# Reading a nanobody interface with thiamine diphosphokinase

The target is thiamine diphosphokinase from Peptococcaceae, possibly a single domain of it.

Target sequence: MRCVIFANGEINNYNHHKKYLKDSDYIICVDGGARHAEALKIIPQMLIGDFDSIAESTLEKFLSAGSQVKRYPPEKDQVDTELAIIEAIKLKPEQILLMGVLGDRLDHTLANIQLLVIPAAKEIECCIISDCHMISLIMPEHTAVIEGKPGDLLSLLPLTQTVQGVNSYGLKWNLHDSVFTFNQPLGISNVLQGESAWVKIKAGIMLLIKVFEPDI

Starting nanobody, numbered sequentially along the chain: QVQLVESGGGLVQAGGSLRLSCAASGFIFSDHNMYWYRQAPGKEREWVAAIGTEFGTIRYADSVKGRFTISRDNAKNTVYLQMNSLKPEDTAVYYCNVKVYRRGQPEQEYWGQGTQVTVSA

All structures and outcomes here are computed, and none has been confirmed by experiment.

## Asn33Tyr and Arg102Tyr

The binder's Asn33, in CDR1, rests against target Glu94, while Arg102 in CDR3 has no lasting partner. What happens if both become tyrosine?

Prediction: The mutant is a far better predicted binder and becomes the working design. Tyr33 lies against target Glu94, Gln95 and Glu125 and hydrogen-bonds to Glu125, while Tyr102 meets target Ser24. Binder Lys99 and Glu107 no longer engage Glu94. The rings probably cover surface that was unused, though neither can be credited alone.

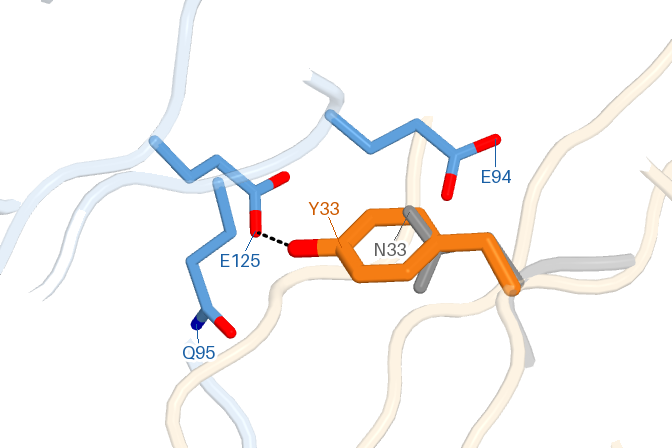
Asn33Tyr beside target Glu94, Gln95 and Glu125, with the old side chain gray, the new one orange and target residues blue. The close-ups each come from a single predicted structure, whose polar contacts are dashed; the text goes by what most predictions agree on, which may be fewer bonds.

## His32Phe

His32 in CDR1 only grazes target Ser24. How does a nonpolar ring fare in its place?

Prediction: The mutation is predicted to be helpful and is kept. Phe32 settles against Ser24, binder Asp31 gains packing and a hydrogen bond with the same serine, and binder Lys99 forms a salt bridge with target Glu94. Phenylalanine may seat the whole loop more closely.

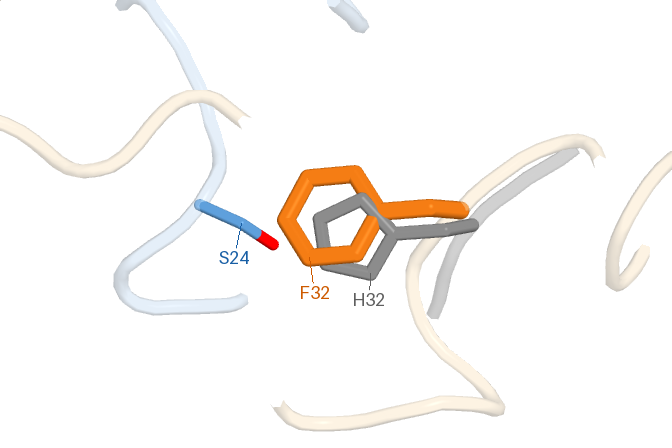
His32Phe beside target Ser24.

## Ile58Ala and Tyr101Ala

Ile58 in CDR2 pairs its backbone with that of target Thr143 and leans on Val145. Tyr101 in CDR3 spans target Met1, Ser24, Asp25 and Tyr26. What follows from trimming both to alanine?

Prediction: This is a much poorer predicted binder, so the working design stands. Ala58 merely brushes Thr143, as Ala101 does Met1 and Ser24. The newly gained contacts of binder Asp31 and Lys99 also vanish. Lost packing at either site could loosen the wider interface.

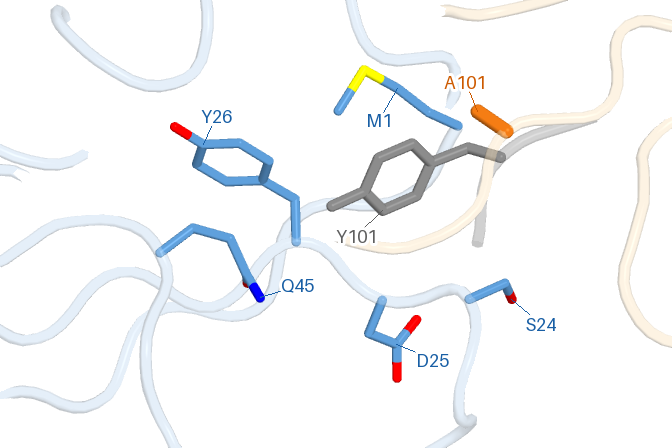
Tyr101Ala with target Met1, Ser24, Asp25 and Tyr26.

## Glu54Asn and Phe55Tyr

In CDR2, Glu54 and Phe55 both touch target Tyr20 and make backbone hydrogen bonds to Gln95. Phe55 also nestles against target Cys127, Ile129 and Met134. What do a shorter amide and an added hydroxyl do here?

Prediction: The pair is predicted to be harmful and is dropped. Both residues keep only glancing contacts, and binder Tyr33 loses packing, although binder Arg59 reaches target Glu123. A hydroxyl may be costly to bury in this hydrophobic patch, but Asn54 could also contribute.

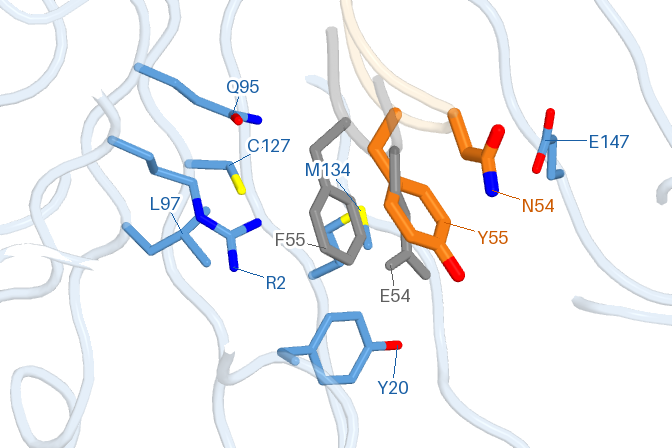
Phe55Tyr and Glu54Asn with target Tyr20, Gln95, Leu97, Cys127 and Met134.

## Tyr33Glu and Arg103Tyr

Binder Tyr33 covers target Glu94, Gln95 and Glu125. Arg103 in CDR3 hydrogen-bonds to the target backbone at Lys22 and Asp23 and lies along Asp23, Asp25 and Gln45. How do glutamate and tyrosine compare?

Prediction: They are predicted to be very harmful and are not kept. No reliable placement of the binder emerges, leaving only chemistry to reason from. Glu33 would face like charges, and Tyr103 removes a positive charge from beside an acidic target loop.

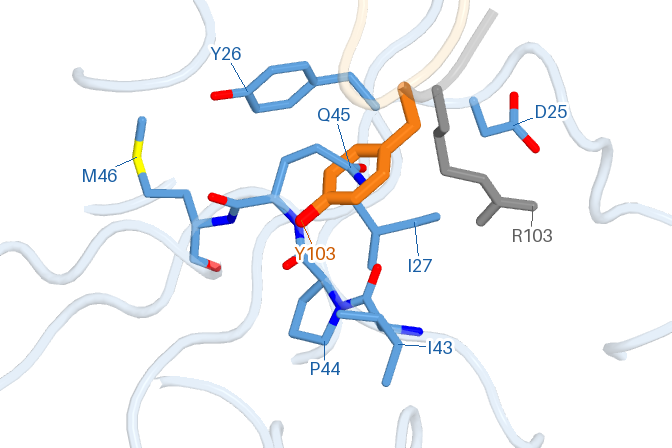
Arg103Tyr overlaid on the working design's pose, near target Asp25, Ile27 and Gln45.

## Phe32Met, Tyr35Phe and Lys99Arg

Binder Phe32 touches target Ser24. Tyr35 in CDR1 hydrogen-bonds to target Glu94, with which Lys99 in CDR3 forms a salt bridge. What comes of a conservative swap at each?

Prediction: The result is a poorer predicted binder and is set aside. Arg99 preserves the bridge, and Phe35 still touches Glu94 but cannot hydrogen-bond to it. Met32 hardly reaches Ser24, and binder Asp31 loses its packing there. The missing hydroxyl or the missing ring seems the likeliest cost.

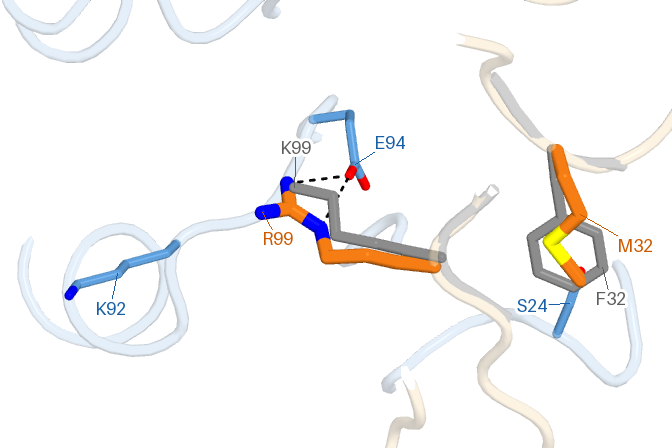
Lys99Arg and Phe32Met with target Ser24, Lys92 and Glu94.

## Thr53Ser, Thr57Gly and Lys99Arg

In CDR2, Thr53 skims target Gln95, while Thr57 hydrogen-bonds to target Glu125 through backbone and side chain and touches His142 and Thr143. Binder Lys99 pairs with target Glu94. What if both threonines shrink and the lysine becomes arginine?

Prediction: This is a better predicted binder, and all three mutations enter the working design. Ser53 still skims Gln95, Gly57 retains only the backbone bond, and Arg99 adds packing to its salt bridge. Binder Glu54 now bridges to target Lys22, and binder Arg59 bonds to the backbone of target Glu141. CDR2 may be settling into a better fit, though the individual effects cannot be separated.

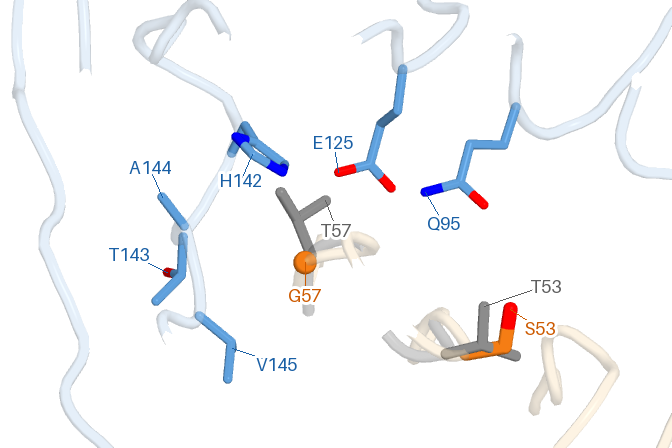
Thr57Gly and Thr53Ser with target Gln95, Glu125, His142 and Thr143.

## Tyr33Ala and Tyr102Arg

Binder Tyr33 sits on target Glu94, Gln95 and Glu125, and binder Tyr102 on target Ser24. What if the first becomes alanine and the second returns to arginine?

Prediction: A far poorer predicted binder results, with no dependable bound arrangement, and it is discarded. This mirrors the gain when the tyrosines arrived together, again without showing which matters more.

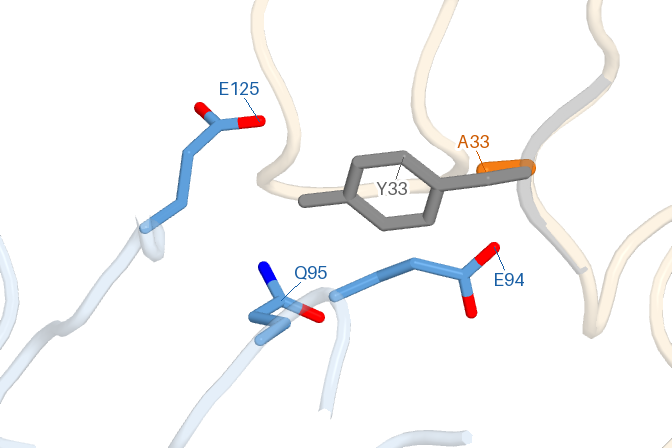
Tyr33Ala overlaid on the working design's pose, near target Glu94, Gln95 and Glu125.

## Asp31Pro

Asp31 in CDR1 makes a salt bridge with target Lys22 and a hydrogen bond to Ser24. How does a loop-stiffening proline do here?

Prediction: It is predicted to be very harmful and is rejected. The binder's position becomes uncertain. Proline can make neither side-chain interaction and also restricts the backbone, so lost charge, altered loop shape or both may be responsible.

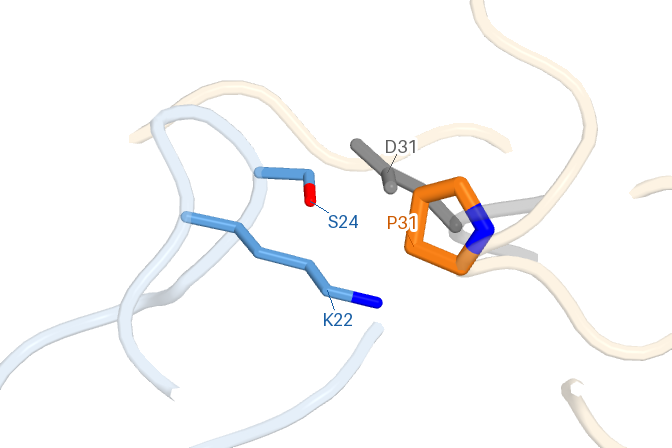
Asp31Pro overlaid on the working design's pose, near target Lys22 and Ser24.

## Phe32Asn and Tyr101Phe

Binder Phe32 and Tyr101 both touch target Ser24, with Tyr101 extending over target Met1, Asp25 and Tyr26. What happens when one turns polar and the other sheds its hydroxyl?

Prediction: The mutant is a much poorer predicted binder and goes no further. Asn32 finds no stable partner, and Phe101 gives up Asp25 while holding the rest. Binder Asp31 lets go of Ser24, and binder Arg59 of target Glu141. As with methionine, removing the ring at 32 may unsettle Asp31, though the hydroxyl at 101 could matter too.

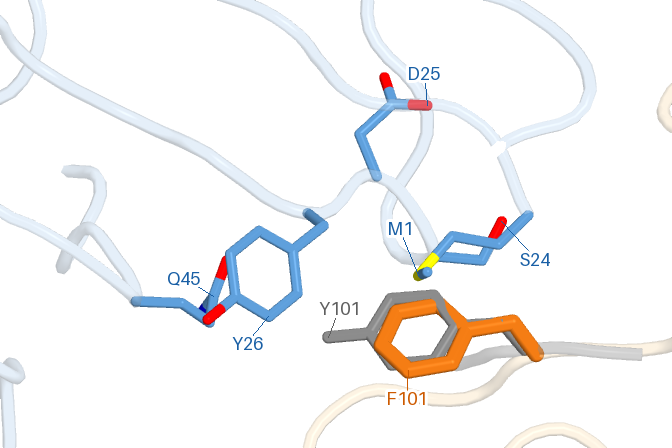
Tyr101Phe with target Met1, Ser24, Asp25 and Tyr26.

## Gly56Asp and Gly57Ser

In CDR2, Gly56 lightly contacts target Gln95, Glu125 and Val145, and the backbone of Gly57 bonds to Glu125. What is the effect of giving both a side chain?

Prediction: The change is predicted to be strongly harmful, and the glycines stay. The modelled complex is too uncertain to read. Asp56 might be repelled by Glu125, or the loop may need backbone angles that glycine adopts most easily.

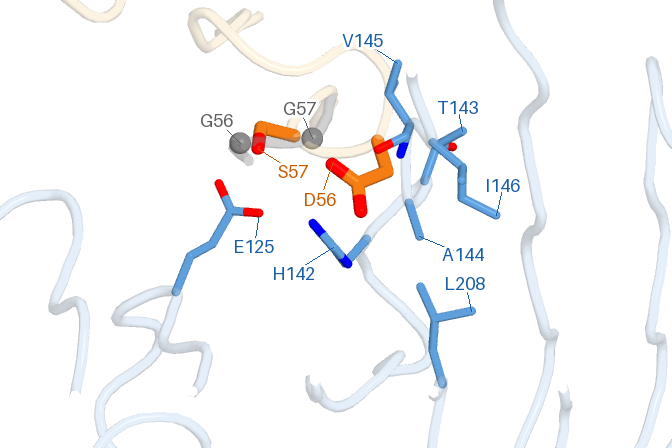
Gly57Ser and Gly56Asp overlaid on the working design's pose, near target Glu125, His142 and Val145.

## Phe55Leu, Arg99Asp and Arg103Leu

Binder Phe55 occupies the patch formed by target Tyr20, Leu97, Cys127, Ile129 and Met134. Binder Arg99 and Arg103 form salt bridges with target Glu94 and Asp23, respectively. How do two leucines and an aspartate serve instead?

Prediction: They make a far poorer predicted binder, which cannot be placed reliably and is dropped. Both bridges become impossible, Asp99 would probably repel Glu94, and leucine may cover less of the patch. Any of these could dominate.

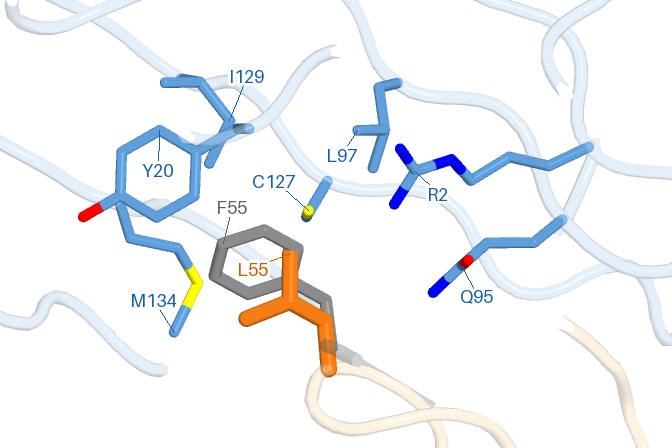
Phe55Leu overlaid on the working design's pose, near target Tyr20, Leu97, Cys127, Ile129 and Met134.

## Glu54Tyr, Gly56Leu and Tyr101Met

Binder Glu54 engages target Tyr20, Lys22 and Gln95. Gly56 passes close to target Gln95, Glu125 and Val145, and Tyr101 covers target Met1 and Ser24 through Tyr26. What do a bulkier CDR2 and a flexible chain at 101 bring?

Prediction: Together they are predicted to be very harmful, leaving the working design unchanged. No trustworthy contacts are available to explain it. Crowding at 56, the forfeited bridge to Lys22 and the absent ring at 101 are all plausible causes.

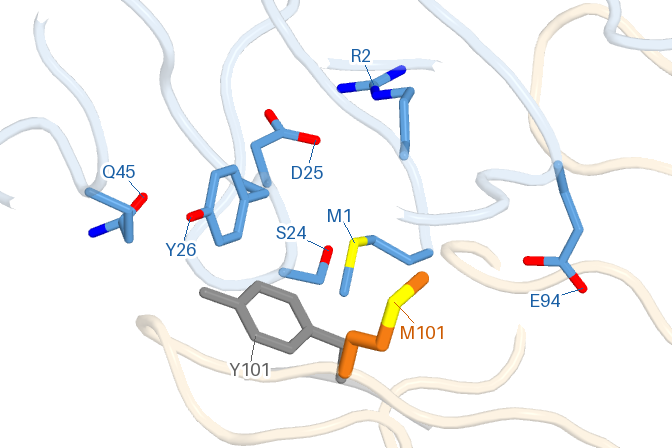
Tyr101Met overlaid on the working design's pose, near target Met1, Ser24, Asp25 and Tyr26.

## Gly57Arg

Binder Gly57 holds target Glu125 through its backbone alone. What does a positive side chain do next to that acid?

Prediction: The mutant is a poorer predicted binder and is not adopted. Arg57 keeps the backbone bond, forms a salt bridge with Glu125 and hydrogen-bonds to target His142. However, binder Ile58 loses its backbone pairing with target Thr143 and its packing against Val145, and binder Tyr33 leaves target Gln95. The new contacts apparently fail to repay those they displace.

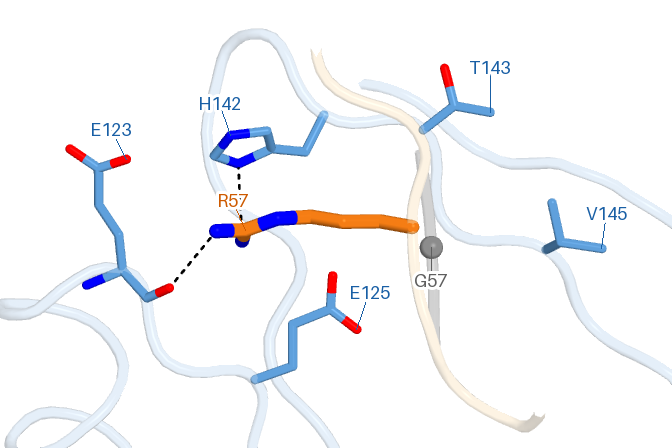
Gly57Arg with target Glu125, His142, Thr143 and Val145.

## Tyr33Arg, Tyr35Val and Gly57Asp

Binder Tyr33 and Gly57 hydrogen-bond to target Glu125, and Tyr35 to target Glu94. How does this acidic surface receive arginine, valine and aspartate?

Prediction: The set is predicted to be highly harmful and is discarded, with no clear bound geometry. Arg33 could complement the acids, but any benefit is presumably outweighed by losing the tyrosine rings or putting Asp57 beside Glu125.

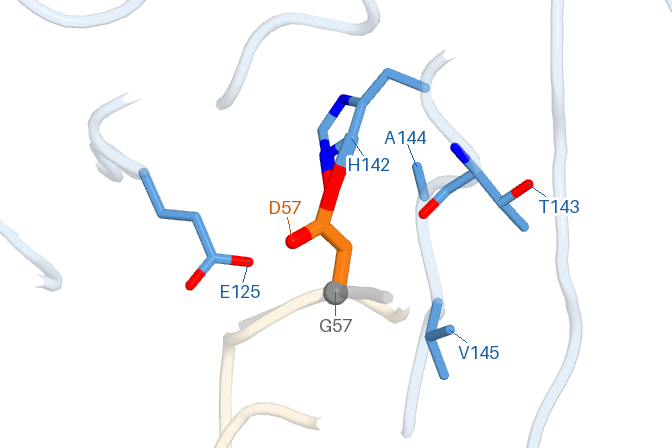
Gly57Asp with target Glu125, His142 and Thr143.

## Gly57Leu

Binder Gly57 still offers only its backbone bond to target Glu125. What about an uncharged, hydrophobic side chain?

Prediction: Leucine gives a much poorer predicted binder, so glycine remains. Leu57 presses against target Glu125 and His142 without the backbone bond. Binder Ile58 loses its pairing with target Thr143, while binder Tyr33 and Phe55 lose packing against target Glu125 and Ile129, respectively. As with arginine, bulk seems to push CDR2 off the target strand.

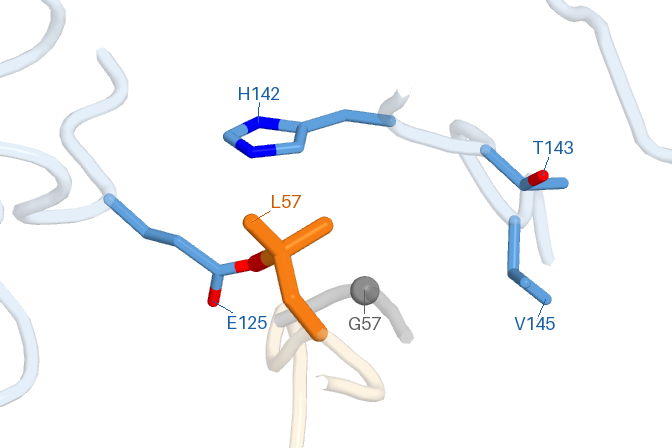
Gly57Leu with target Glu125, His142, Thr143 and Val145.

## Tyr33Pro

Binder Tyr33 lies across target Glu94 and Gln95 and hydrogen-bonds to Glu125. What happens when it alone changes, to proline?

Prediction: The mutation is predicted to be severely harmful and is not kept. The complex is poorly defined, as in every mutant that replaces this tyrosine. That suggests the side chain matters, although proline may also distort the backbone.

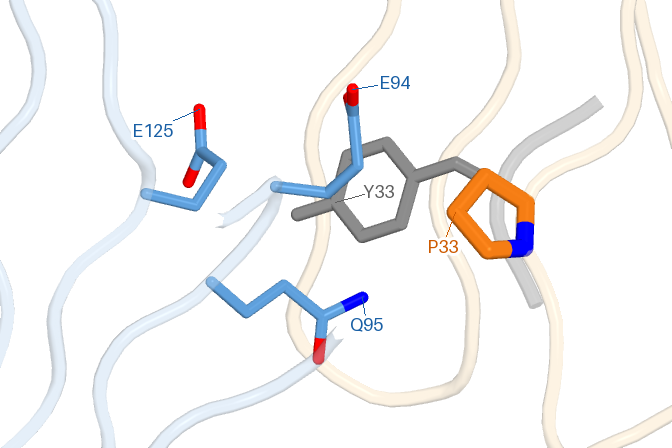
Tyr33Pro with target Glu94, Gln95 and Glu125.

## Asp31Asn, Phe55Arg and Tyr102Leu

Binder Asp31 pairs with target Lys22, Phe55 sits in the hydrophobic patch, and Tyr102 touches target Ser24. What follows from neutralizing the first, charging the second and making the third aliphatic?

Prediction: This is a far poorer predicted binder, with no convincing placement, and it is dropped. Burying arginine among nonpolar residues is probably costly, and the lost salt bridge at 31 or ring at 102 may add to that.

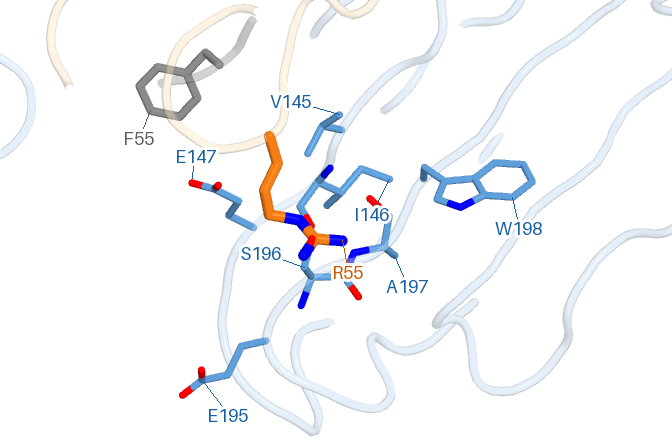
Phe55Arg overlaid on the working design's pose, with target Val145, Glu147 and Trp198.

## The resulting design and what the target asks for

The best design is the working design formed by Thr53Ser, Thr57Gly and Lys99Arg on top of His32Phe, Asn33Tyr and Arg102Tyr. It is a far better predicted binder than the start, and its interface is modelled with confidence.

Final sequence: QVQLVESGGGLVQAGGSLRLSCAASGFIFSDFYMYWYRQAPGKEREWVAAIGSEFGGIRYADSVKGRFTISRDNAKNTVYLQMNSLKPEDTAVYYCNVRVYYRGQPEQEYWGQGTQVTVSA

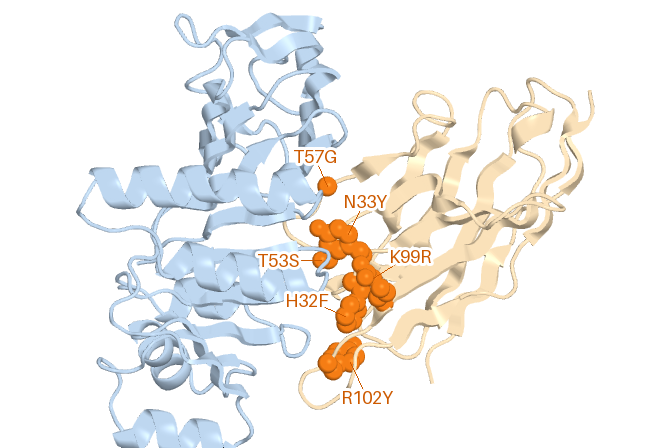
The final complex, with the target pale blue, the binder pale orange and side chains that differ from the start as orange spheres.

The predictions favor meeting target Glu94 and Glu125 with hydrogen-bond donors that also pack well: binder Tyr33, Tyr35 and Arg99. Along the target stretch from Lys22 to Tyr26, they favor an acid at binder position 31, aromatic rings at 32, 101 and 102, and arginine at 103. In CDR2, they favor Phe55 on the hydrophobic patch, Glu54 near target Lys22, and glycines at 56 and 57, which appear to let Ile58 pair with the target backbone at Thr143. The evidence is most direct at binder positions 31, 32, 33 and 57, while the rest depends on combined mutations and modelled contacts.

The same predictions argue against proline at 31 or 33, added acids facing the target's glutamates, polar groups at 55 and removal of the interface rings. They also disfavor bulk at 57, where a side chain can win contacts of its own while costing its neighbors theirs.